Designing a minibinder against an actinomycete carboxyltransferase domain

A surface that mixes nonpolar side chains with charges and exposed backbone poses a chemical problem: a binder must cover the greasy parts without leaving polar groups cut off from water and unpaired. This site, on a carboxyltransferase domain-containing protein from Actinomycetes, was such a surface, with prolines, valines and a tryptophan lying among loops and acidic residues. All complexes described here were modeled, and every binding outcome was a prediction drawn from those models, not a measurement.

Target sequence: MVPPRPLTALRVAPGPRADWFSPAAAHALTSTSWTVQPASDRTGVRLGGNALGRRIGDLPSEPTVIGAIQVPPDGQPIVLGPDAGVSGGYPVLAVVLDADVDALAQVRPGEQVRFRWA

Starting binder, a 92-residue minibinder: MSEYYSGISPKYALSVALRFMRAALKTKQFNEDHFLDYARIIEIFFEDDKELSEEFKKIINKAEKKAKKSSSSEEFVREFYHYLSEFFEEFR

In silico complex, binder last:
Amino acid sequence: MVPPRPLTALRVAPGPRADWFSPAAAHALTSTSWTVQPASDRTGVRLGGNALGRRIGDLPSEPTVIGAIQVPPDGQPIVLGPDAGVSGGYPVLAVVLDADVDALAQVRPGEQVRFRWA
Amino acid sequence: MSEYYSGISPKYALSVALRFMRAALKTKQFNEDHFLDYARIIEIFFEDDKELSEEFKKIINKAEKKAKKSSSSEEFVREFYHYLSEFFEEFR
Repeated sequence: MVPPRPLTALRVAPGPRADWFSPAAAHALTSTSWTVQPASDRTGVRLGGNALGRRIGDLPSEPTVIGAIQVPPDGQPIVLGPDAGVSGGYPVLAVVLDADVDALAQVRPGEQVRFRWA
Repeated sequence: MSEYYSGISPKYALSVALRFMRAALKTKQFNEDHFLDYARIIEIFFEDDKELSEEFKKIINKAEKKAKKSSSSEEFVREFYHYLSEFFEEFR
């Protein structure tokens, strides 16, 4: 079955730890075509691409929000899904807007995802 | 200022901040300093509108004063969410 259309650029706004990232990382988020990784599921969409640099340090836990883009130490983002039930320990650079979150439920491993600042 | 965030609507940035505050209230995960810090990140996107920027700064300053007087972190986050929600509705 052929998908109705490829994913368009998903709109994002700055997350609560956007200050943990350089302007270069913010640019890389929106300039990379991210590949959906096989380990993706309803807890999160794992993305592969240009690794995002982030500040190193202890981060107090914060609530999870669907669409939050967490950046682990390896720089490969995770976009939190509806079943993400635990507090995240990774800084959130950006958050997918509510209107665009449903499109993430349609992605499959190997497909491409792009972001744009809204 | 924030060249790499060019084109970001202050309204969308604020709406995401409100989503985090709602989540904090629902899950009882309160960190007053983090929400104040987040508000300061968002403030950058109001810099092109002096009147809105000044109003937003007044809200942040009011919230800081209340944080010093609050009996609990939950009370602070609830009140801060209320102030920002009202500002968001006026912002359109």

The binder met the target through its N-terminal loop, its first two helices and the loop between them. Each mutant was made from the running best and compared with it. All changes were in the binder, and residues of the other chain are marked as the target's.

The first mutant was Ile8Val/Phe20Thr/His34Glu/Phe91Leu. Ile8 had rested on target Pro14, Trp117 and Ala118, and Phe20, in the first helix, on target Pro16, Val65 and Val95. His34, in the second helix, had hydrogen bonded to target Arg17, while Phe91 had no steady contact. The mutant ranked lower. Thr20 only grazed the target, and Glu34 lay near the like charge of target Glu62. Lost nonpolar cover and repulsion could both have contributed.

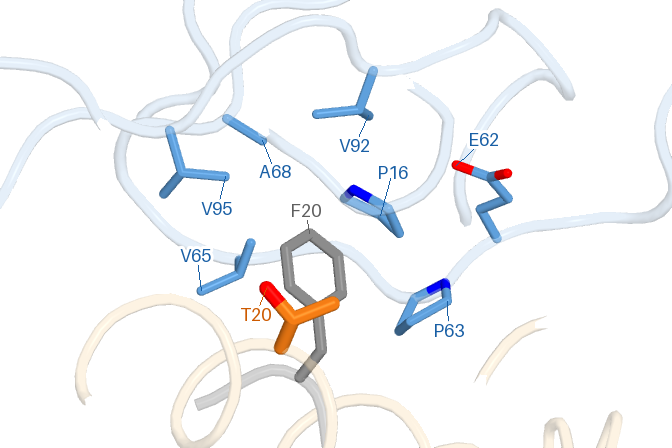
Phe20Thr near target Pro16, Val65 and Val95, with the old side chain in gray, the new one in orange and target residues in blue. These views use one predicted model apiece and draw its polar contacts as dashes; the description keeps to bonds found in a majority of the models.

Ile8Val/Phe20Tyr revisited two of those positions, the loop residue beside target Trp117 and the ring over target Pro16, Val65 and Val95. It ranked higher and became the running best. Val8 gave up target Ala118, while Tyr20 kept the old ring's partners and added target Pro63. Wider coverage of this nonpolar patch may have helped, although neither change was tested alone.

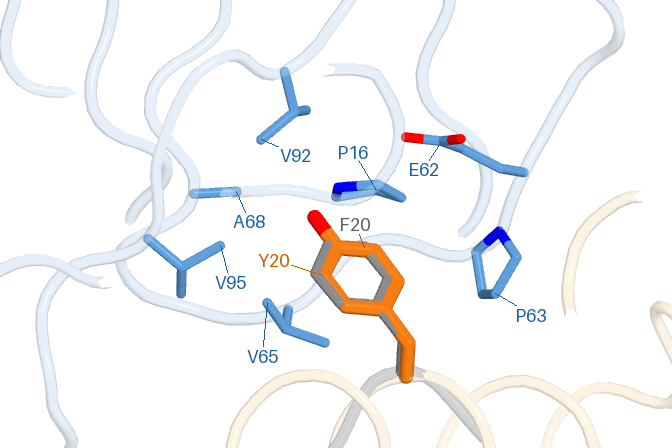
Phe20Tyr among target Pro16, Pro63, Val65 and Val95.

In Ser9Trp/Ala24Phe, the serine being replaced had formed a backbone-to-backbone hydrogen bond with target Ala118, and the alanine had just brushed target Pro63. The pair ranked lower. Trp9 kept the backbone bond and Phe24 lay against target Glu62 and Pro63, but binder Tyr20 lost that proline, and binder Thr27 and Gln29 lost target Val86. The added ring probably displaced its neighbors.

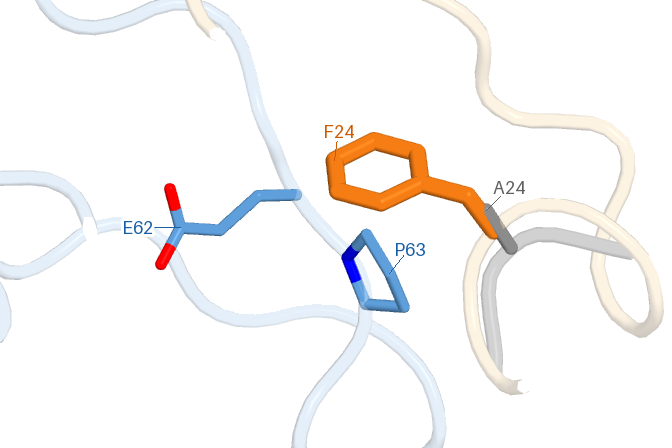
Ala24Phe beside target Glu62 and Pro63.

Next came Tyr12Asn/Gln29Ile. Tyr12 had leaned on target Leu97 and Ala118. Gln29, in the loop between the helices, had touched target Pro63 and hydrogen bonded to target Ser87 and the Val86 backbone. This mutant ranked higher, and both changes were carried forward. Asn12 kept the tyrosine's partners and added a hydrogen bond to the target Ala118 backbone, while Ile29 spread across target Ser61, Glu62, Pro63 and Ser87. Exposed hydrogen bonds compete with water, so trading those of Gln29 for broader packing may have been favorable, though Asn12 could equally explain the gain.

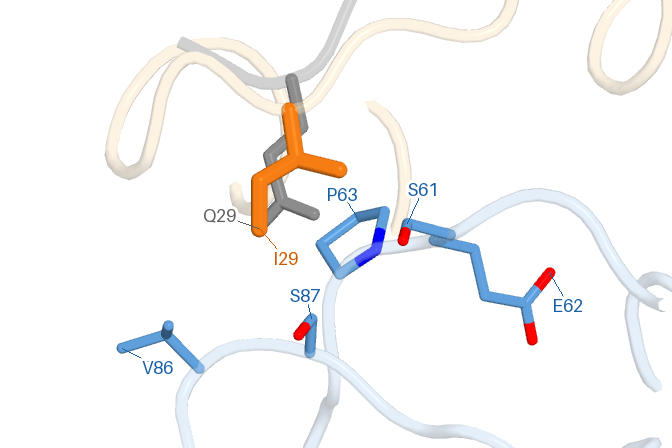
Gln29Ile beside target Ser61, Glu62, Pro63, Val86 and Ser87.

Tyr5Phe/Tyr38Phe removed two hydroxyl groups. Tyr5 had sat against target Pro14, Ala26 and Trp117. Tyr38, in the second helix, had covered target Gly15 and Pro16 and hydrogen bonded to the target Pro14 backbone. The ranking hardly moved, and the running best stayed. Both phenylalanines preserved the packing, although the hydrogen bond disappeared, which suggested that the rings mattered more than their hydroxyls.

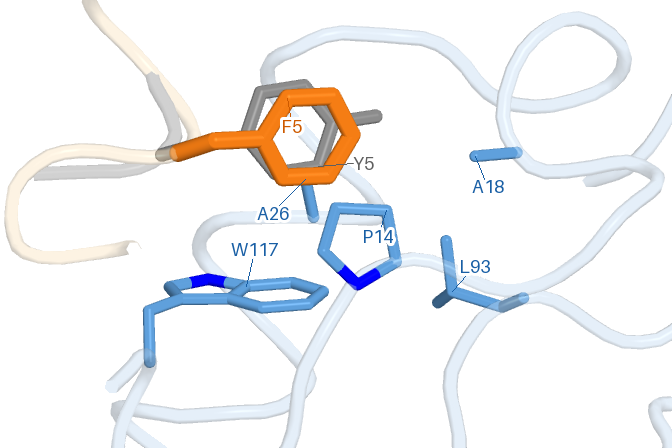
Tyr5Phe near target Pro14, Ala26 and Trp117.

Ser6Gly/Val8Ile/Tyr20Asp/Ala24Arg altered Val8, on target Pro14 and Trp117, and Tyr20, on the proline and valine patch, along with Ser6 and Ala24, which had only grazed target Trp117 and Pro63, respectively. It ranked lower. Ile8 regained target Ala118 and Arg24 formed a salt bridge with target Glu62, but Asp20 scarcely reached the patch. A short, charged side chain facing a nonpolar surface plausibly cost more than the salt bridge returned.

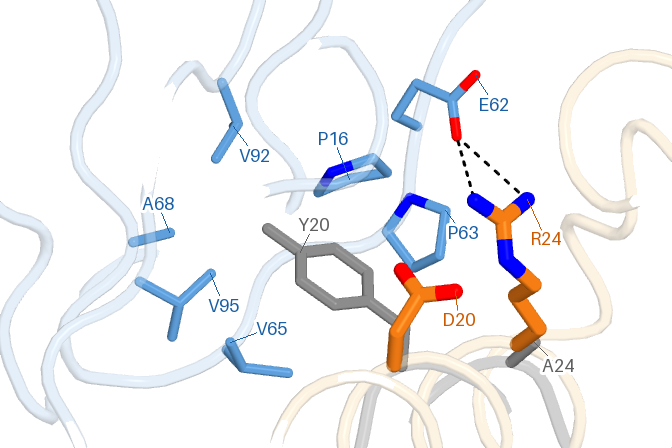
Tyr20Asp and Ala24Arg near target Pro16, Glu62, Pro63 and Val65.

Tyr20Val/Asn31Gln/Glu32Ile/Ile44Met again replaced the ring on that patch. Asn31 had lightly touched target Pro60 and Ser61, and the other two residues had no steady contact. This mutant ranked about level and was not kept. Val20 still met target Pro16 and Val65, and Gln31 settled on target Pro60. Position 20 therefore seemed able to accept a smaller side chain if it was nonpolar. Binder Arg19 also lost its salt bridge to target Asp98, with no evident net penalty.

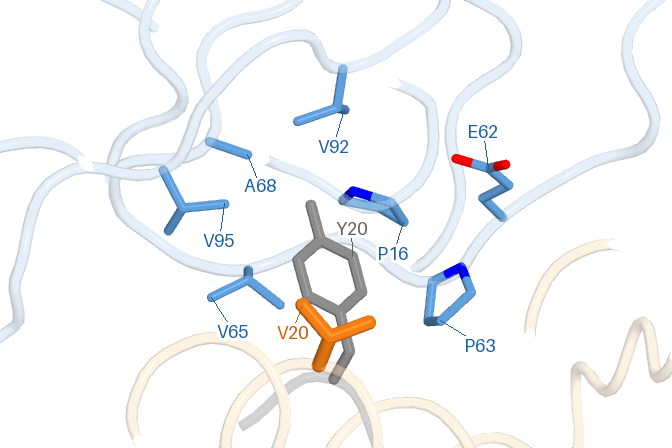
Tyr20Val near target Pro16, Pro63, Val65 and Val95.

Ala23Phe/Tyr38Arg replaced a small first-helix residue resting on target Pro63 and the ring over target Gly15 and Pro16. The result ranked far lower. Phe23 extended to target Thr64 and Val65, while binder Ile29 lost target Ser61. Arg38 hydrogen bonded to the backbone of target Pro14 and Gly15 but left Pro16. Crowding at position 23 or the missing ring at 38 may have outweighed the new contacts.

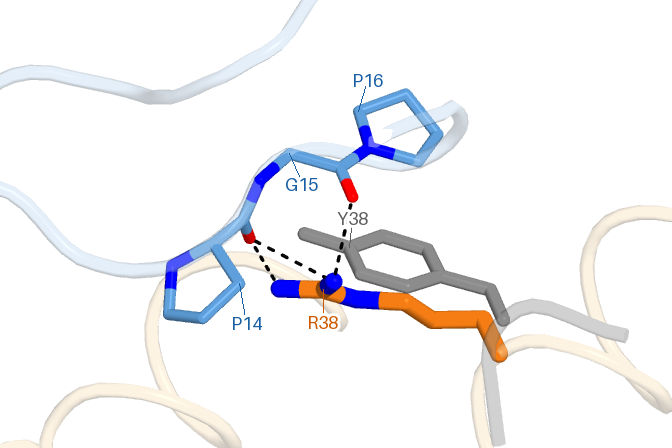
Tyr38Arg beside target Pro14, Gly15 and Pro16.

In Tyr4Asp/Ser9Glu/Asp37Asn/Glu79Phe, Tyr4 had lain on target Pro23, Ser9 had made its backbone bond to target Ala118, and neither acidic residue had a steady partner. The mutant ranked higher, so all four changes entered the running best. Asp4 stayed on target Pro23, with a backbone hydrogen bond to target Trp117, and Glu9 packed against target Ala118 in place of bonding to it. Asn37 hydrogen bonded to target Asp19, while Phe79 made no steady contact. Asp37 had approached that same aspartate in some earlier mutants, so turning a potential repulsion into a hydrogen bond was a reasonable, though unisolated, explanation.

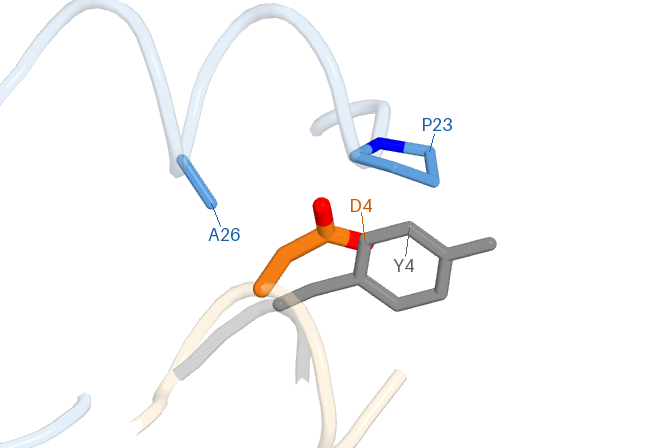
Tyr4Asp near target Pro23 and Ala26.

Tyr38Phe/Ile42Val/Ser70Val/Ser73Pro combined removal of the hydroxyl bonded to the target Pro14 backbone with changes at three positions lacking steady contact. Its rank was essentially unchanged, and it was set aside. Phe38 still covered target Gly15 and Pro16, and the other residues remained unengaged. Once more the hydroxyl appeared dispensable.

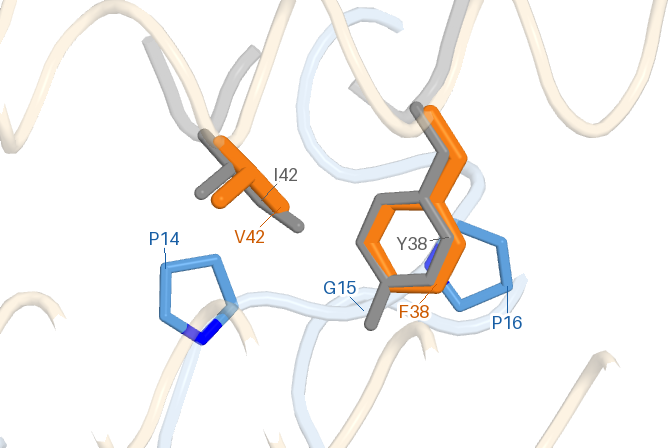
Tyr38Phe and Ile42Val with target Pro14, Gly15 and Pro16.

Asp4Arg/Asn12Asp reversed the charge beside target Pro23 and replaced the amide bonded to the target Ala118 backbone. It ranked about the same, leaving the running best in place. Arg4 kept the backbone bond to target Trp117, reached target Ala26 and bonded to the target Phe21 backbone. Asp12 retained only target Leu97. Either both positions were tolerant or the gains and losses canceled.

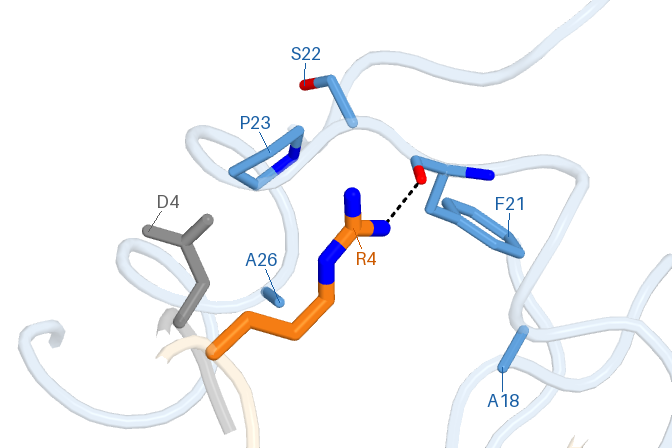
Asp4Arg near target Phe21, Pro23 and Ala26.

Ala13Asp/Arg19Met changed two residues of the first helix. Binder Ala13 had made only glancing contact with target Ala13 and Pro14. Arg19 had lain along target Val65, hydrogen bonded to the backbone of target Ile66 and Val96, and formed a salt bridge with target Asp98. This mutant ranked far lower. Asp13 found no steady partner, and Met19 packed on target Val65, Val95, Leu97 and Asp98 without polar bonds. The whole binder shifted, drawing Tyr5 away from target Pro14 and Trp117. The arginine's directional bonds had probably helped fix the pose, though the new charge at 13 may also have disturbed it.

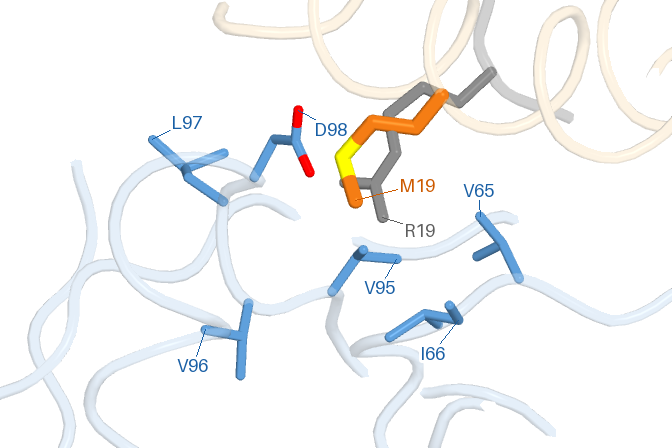
Arg19Met near target Val65, Ile66, Val96 and Asp98.

Asp4Gln/Tyr20Phe altered the residue on target Pro23 and took the hydroxyl from the ring on the proline and valine patch. The mutant ranked alongside the running best without replacing it. Gln4 kept the backbone bond and added target Ala26, while Phe20 lost only target Pro63. This cautioned against crediting the earlier gain to the Tyr20 hydroxyl alone.

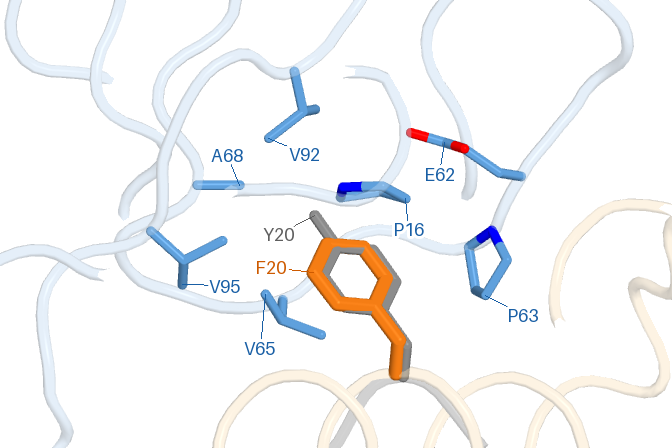
Tyr20Phe among target Pro16, Pro63, Val65 and Val95.

For Met1Asn/Tyr38Leu, the original methionine had touched target Asp19, and the tyrosine had covered target Gly15 and Pro16 while bonding to the Pro14 backbone. A lower ranking followed. Asn1 made no steady contact, Leu38 met only target Pro16, and binder Ile41 lost target Asp19. Since phenylalanine had been tolerated at 38, a flat ring may have suited this stretch of backbone better than a branched chain.

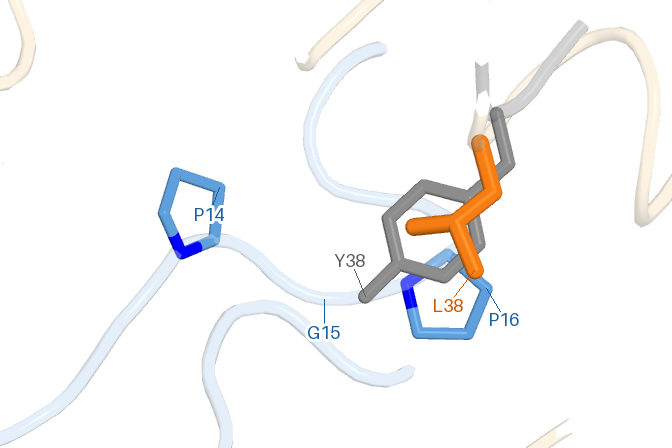
Tyr38Leu beside target Pro14, Gly15 and Pro16.

Asp4Met/Gly7Val/Glu9Phe/Ile29Thr changed three N-terminal loop residues, which had lain by target Pro23, Trp117 and Ala118, and the isoleucine then spanning target Ser61, Glu62, Pro63, Val86 and Ser87. It ranked far lower. Met4 and Val7 packed on target Trp117, although position 4 lost its backbone bond, and Phe9 formed a backbone bond with target Ala118. Thr29 held only target Pro63. That shrunken footprint was a likely cause, but the remodeled N-terminal loop could have shared the blame.

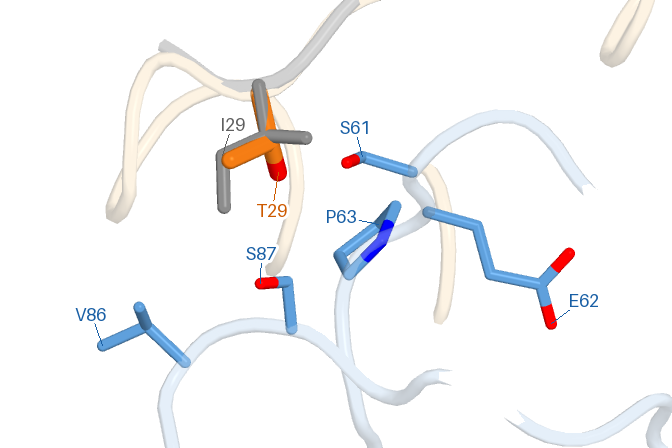
Ile29Thr beside target Ser61, Glu62, Pro63, Val86 and Ser87.

In Glu9Lys/His34Gly/Tyr38Leu/Ser73Pro, Glu9 had touched target Ala118, and His34 had by now come to rest on target Pro16, hydrogen bonded to target Glu62. Tyr38 had covered target Gly15 and Pro16, and Ser73 had no steady partner. The combination ranked lower. Lys9 gained a backbone bond to target Ala118 and Leu38 kept the tyrosine's packing partners without its hydrogen bond, but Gly34 merely brushed target Arg17. Removing both rings around target Pro16 probably loosened the fit, and glycine may also have destabilized the helix.

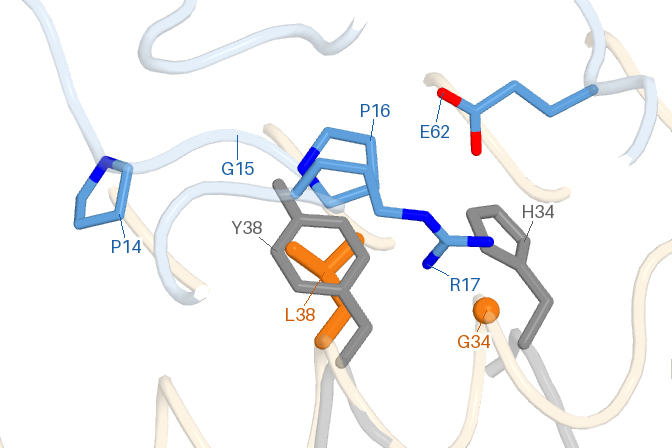
Tyr38Leu and His34Gly near target Gly15, Pro16, Arg17 and Glu62.

Val8Tyr/Arg19Val replaced the valine on target Pro14 and Trp117 and the arginine bonded to target Ile66, Val96 and Asp98. It ranked far lower. Tyr8 touched only target Ala118, and Val19 only target Val65. Like methionine, valine could not supply the arginine's polar bonds, a likely reason for both large drops, though the tyrosine also appeared too bulky for its place.

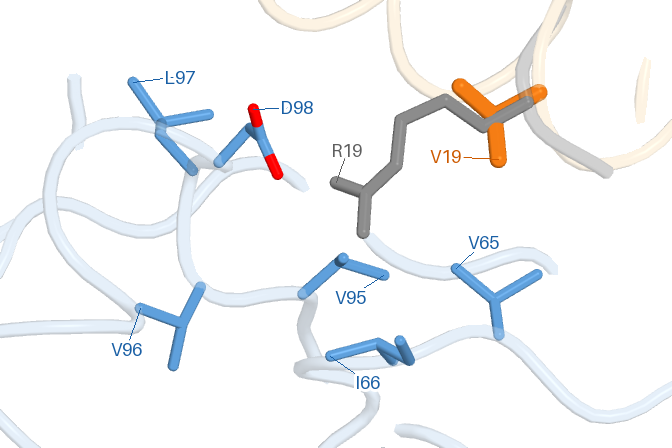
Arg19Val near target Val65, Ile66, Val96 and Asp98.

The best design overall carried Tyr4Asp/Ile8Val/Ser9Glu/Tyr12Asn/Phe20Tyr/Gln29Ile/Asp37Asn/Glu79Phe. It ranked far higher than the start, and its interface was predicted with confidence.

Final sequence: MSEDYSGVEPKNALSVALRYMRAALKTKIFNEDHFLNYARIIEIFFEDDKELSEEFKKIINKAEKKAKKSSSSEEFVRFFYHYLSEFFEEFR

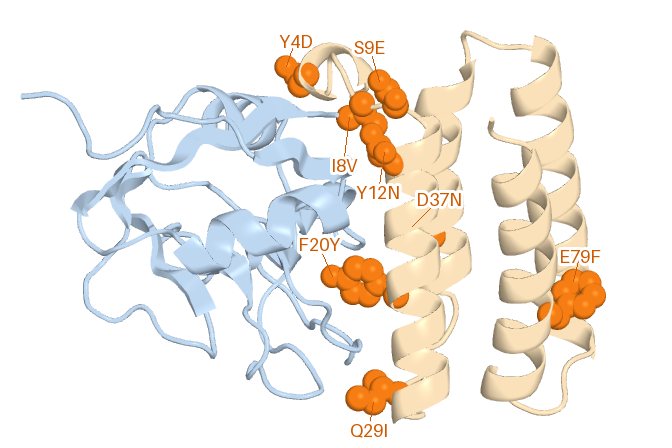
The final complex, with the target in pale blue, the binder in pale orange and side chains that differ from the start as orange spheres.

Because changes always came in groups, individual preferences remained inferences. The predictions favored arginine at binder position 19, chiefly perhaps for its bonds to the backbone of target Ile66 and Val96, since the salt bridge to target Asp98 appeared expendable. Around it they favored nonpolar cover: an aromatic ring or valine at 20 over target Pro16 and Val65, isoleucine at 29 across the target's Pro63 and Ser87 loops, and tyrosine or phenylalanine at 38 over target Gly15 and Pro16. A ring at 5 and a compact aliphatic residue at 8 suited target Pro14 and Trp117. Neutral polar groups fitted binder positions 34 and 37, facing target Glu62 and Asp19, and asparagine fitted 12, while position 4 accepted varied polar side chains. The predictions disfavored nonpolar replacements at 19, small polar residues at 20 or 29, loss of the ring at 38, bulky rings at 8, 23 or 24, and acidic side chains facing the target's own acids.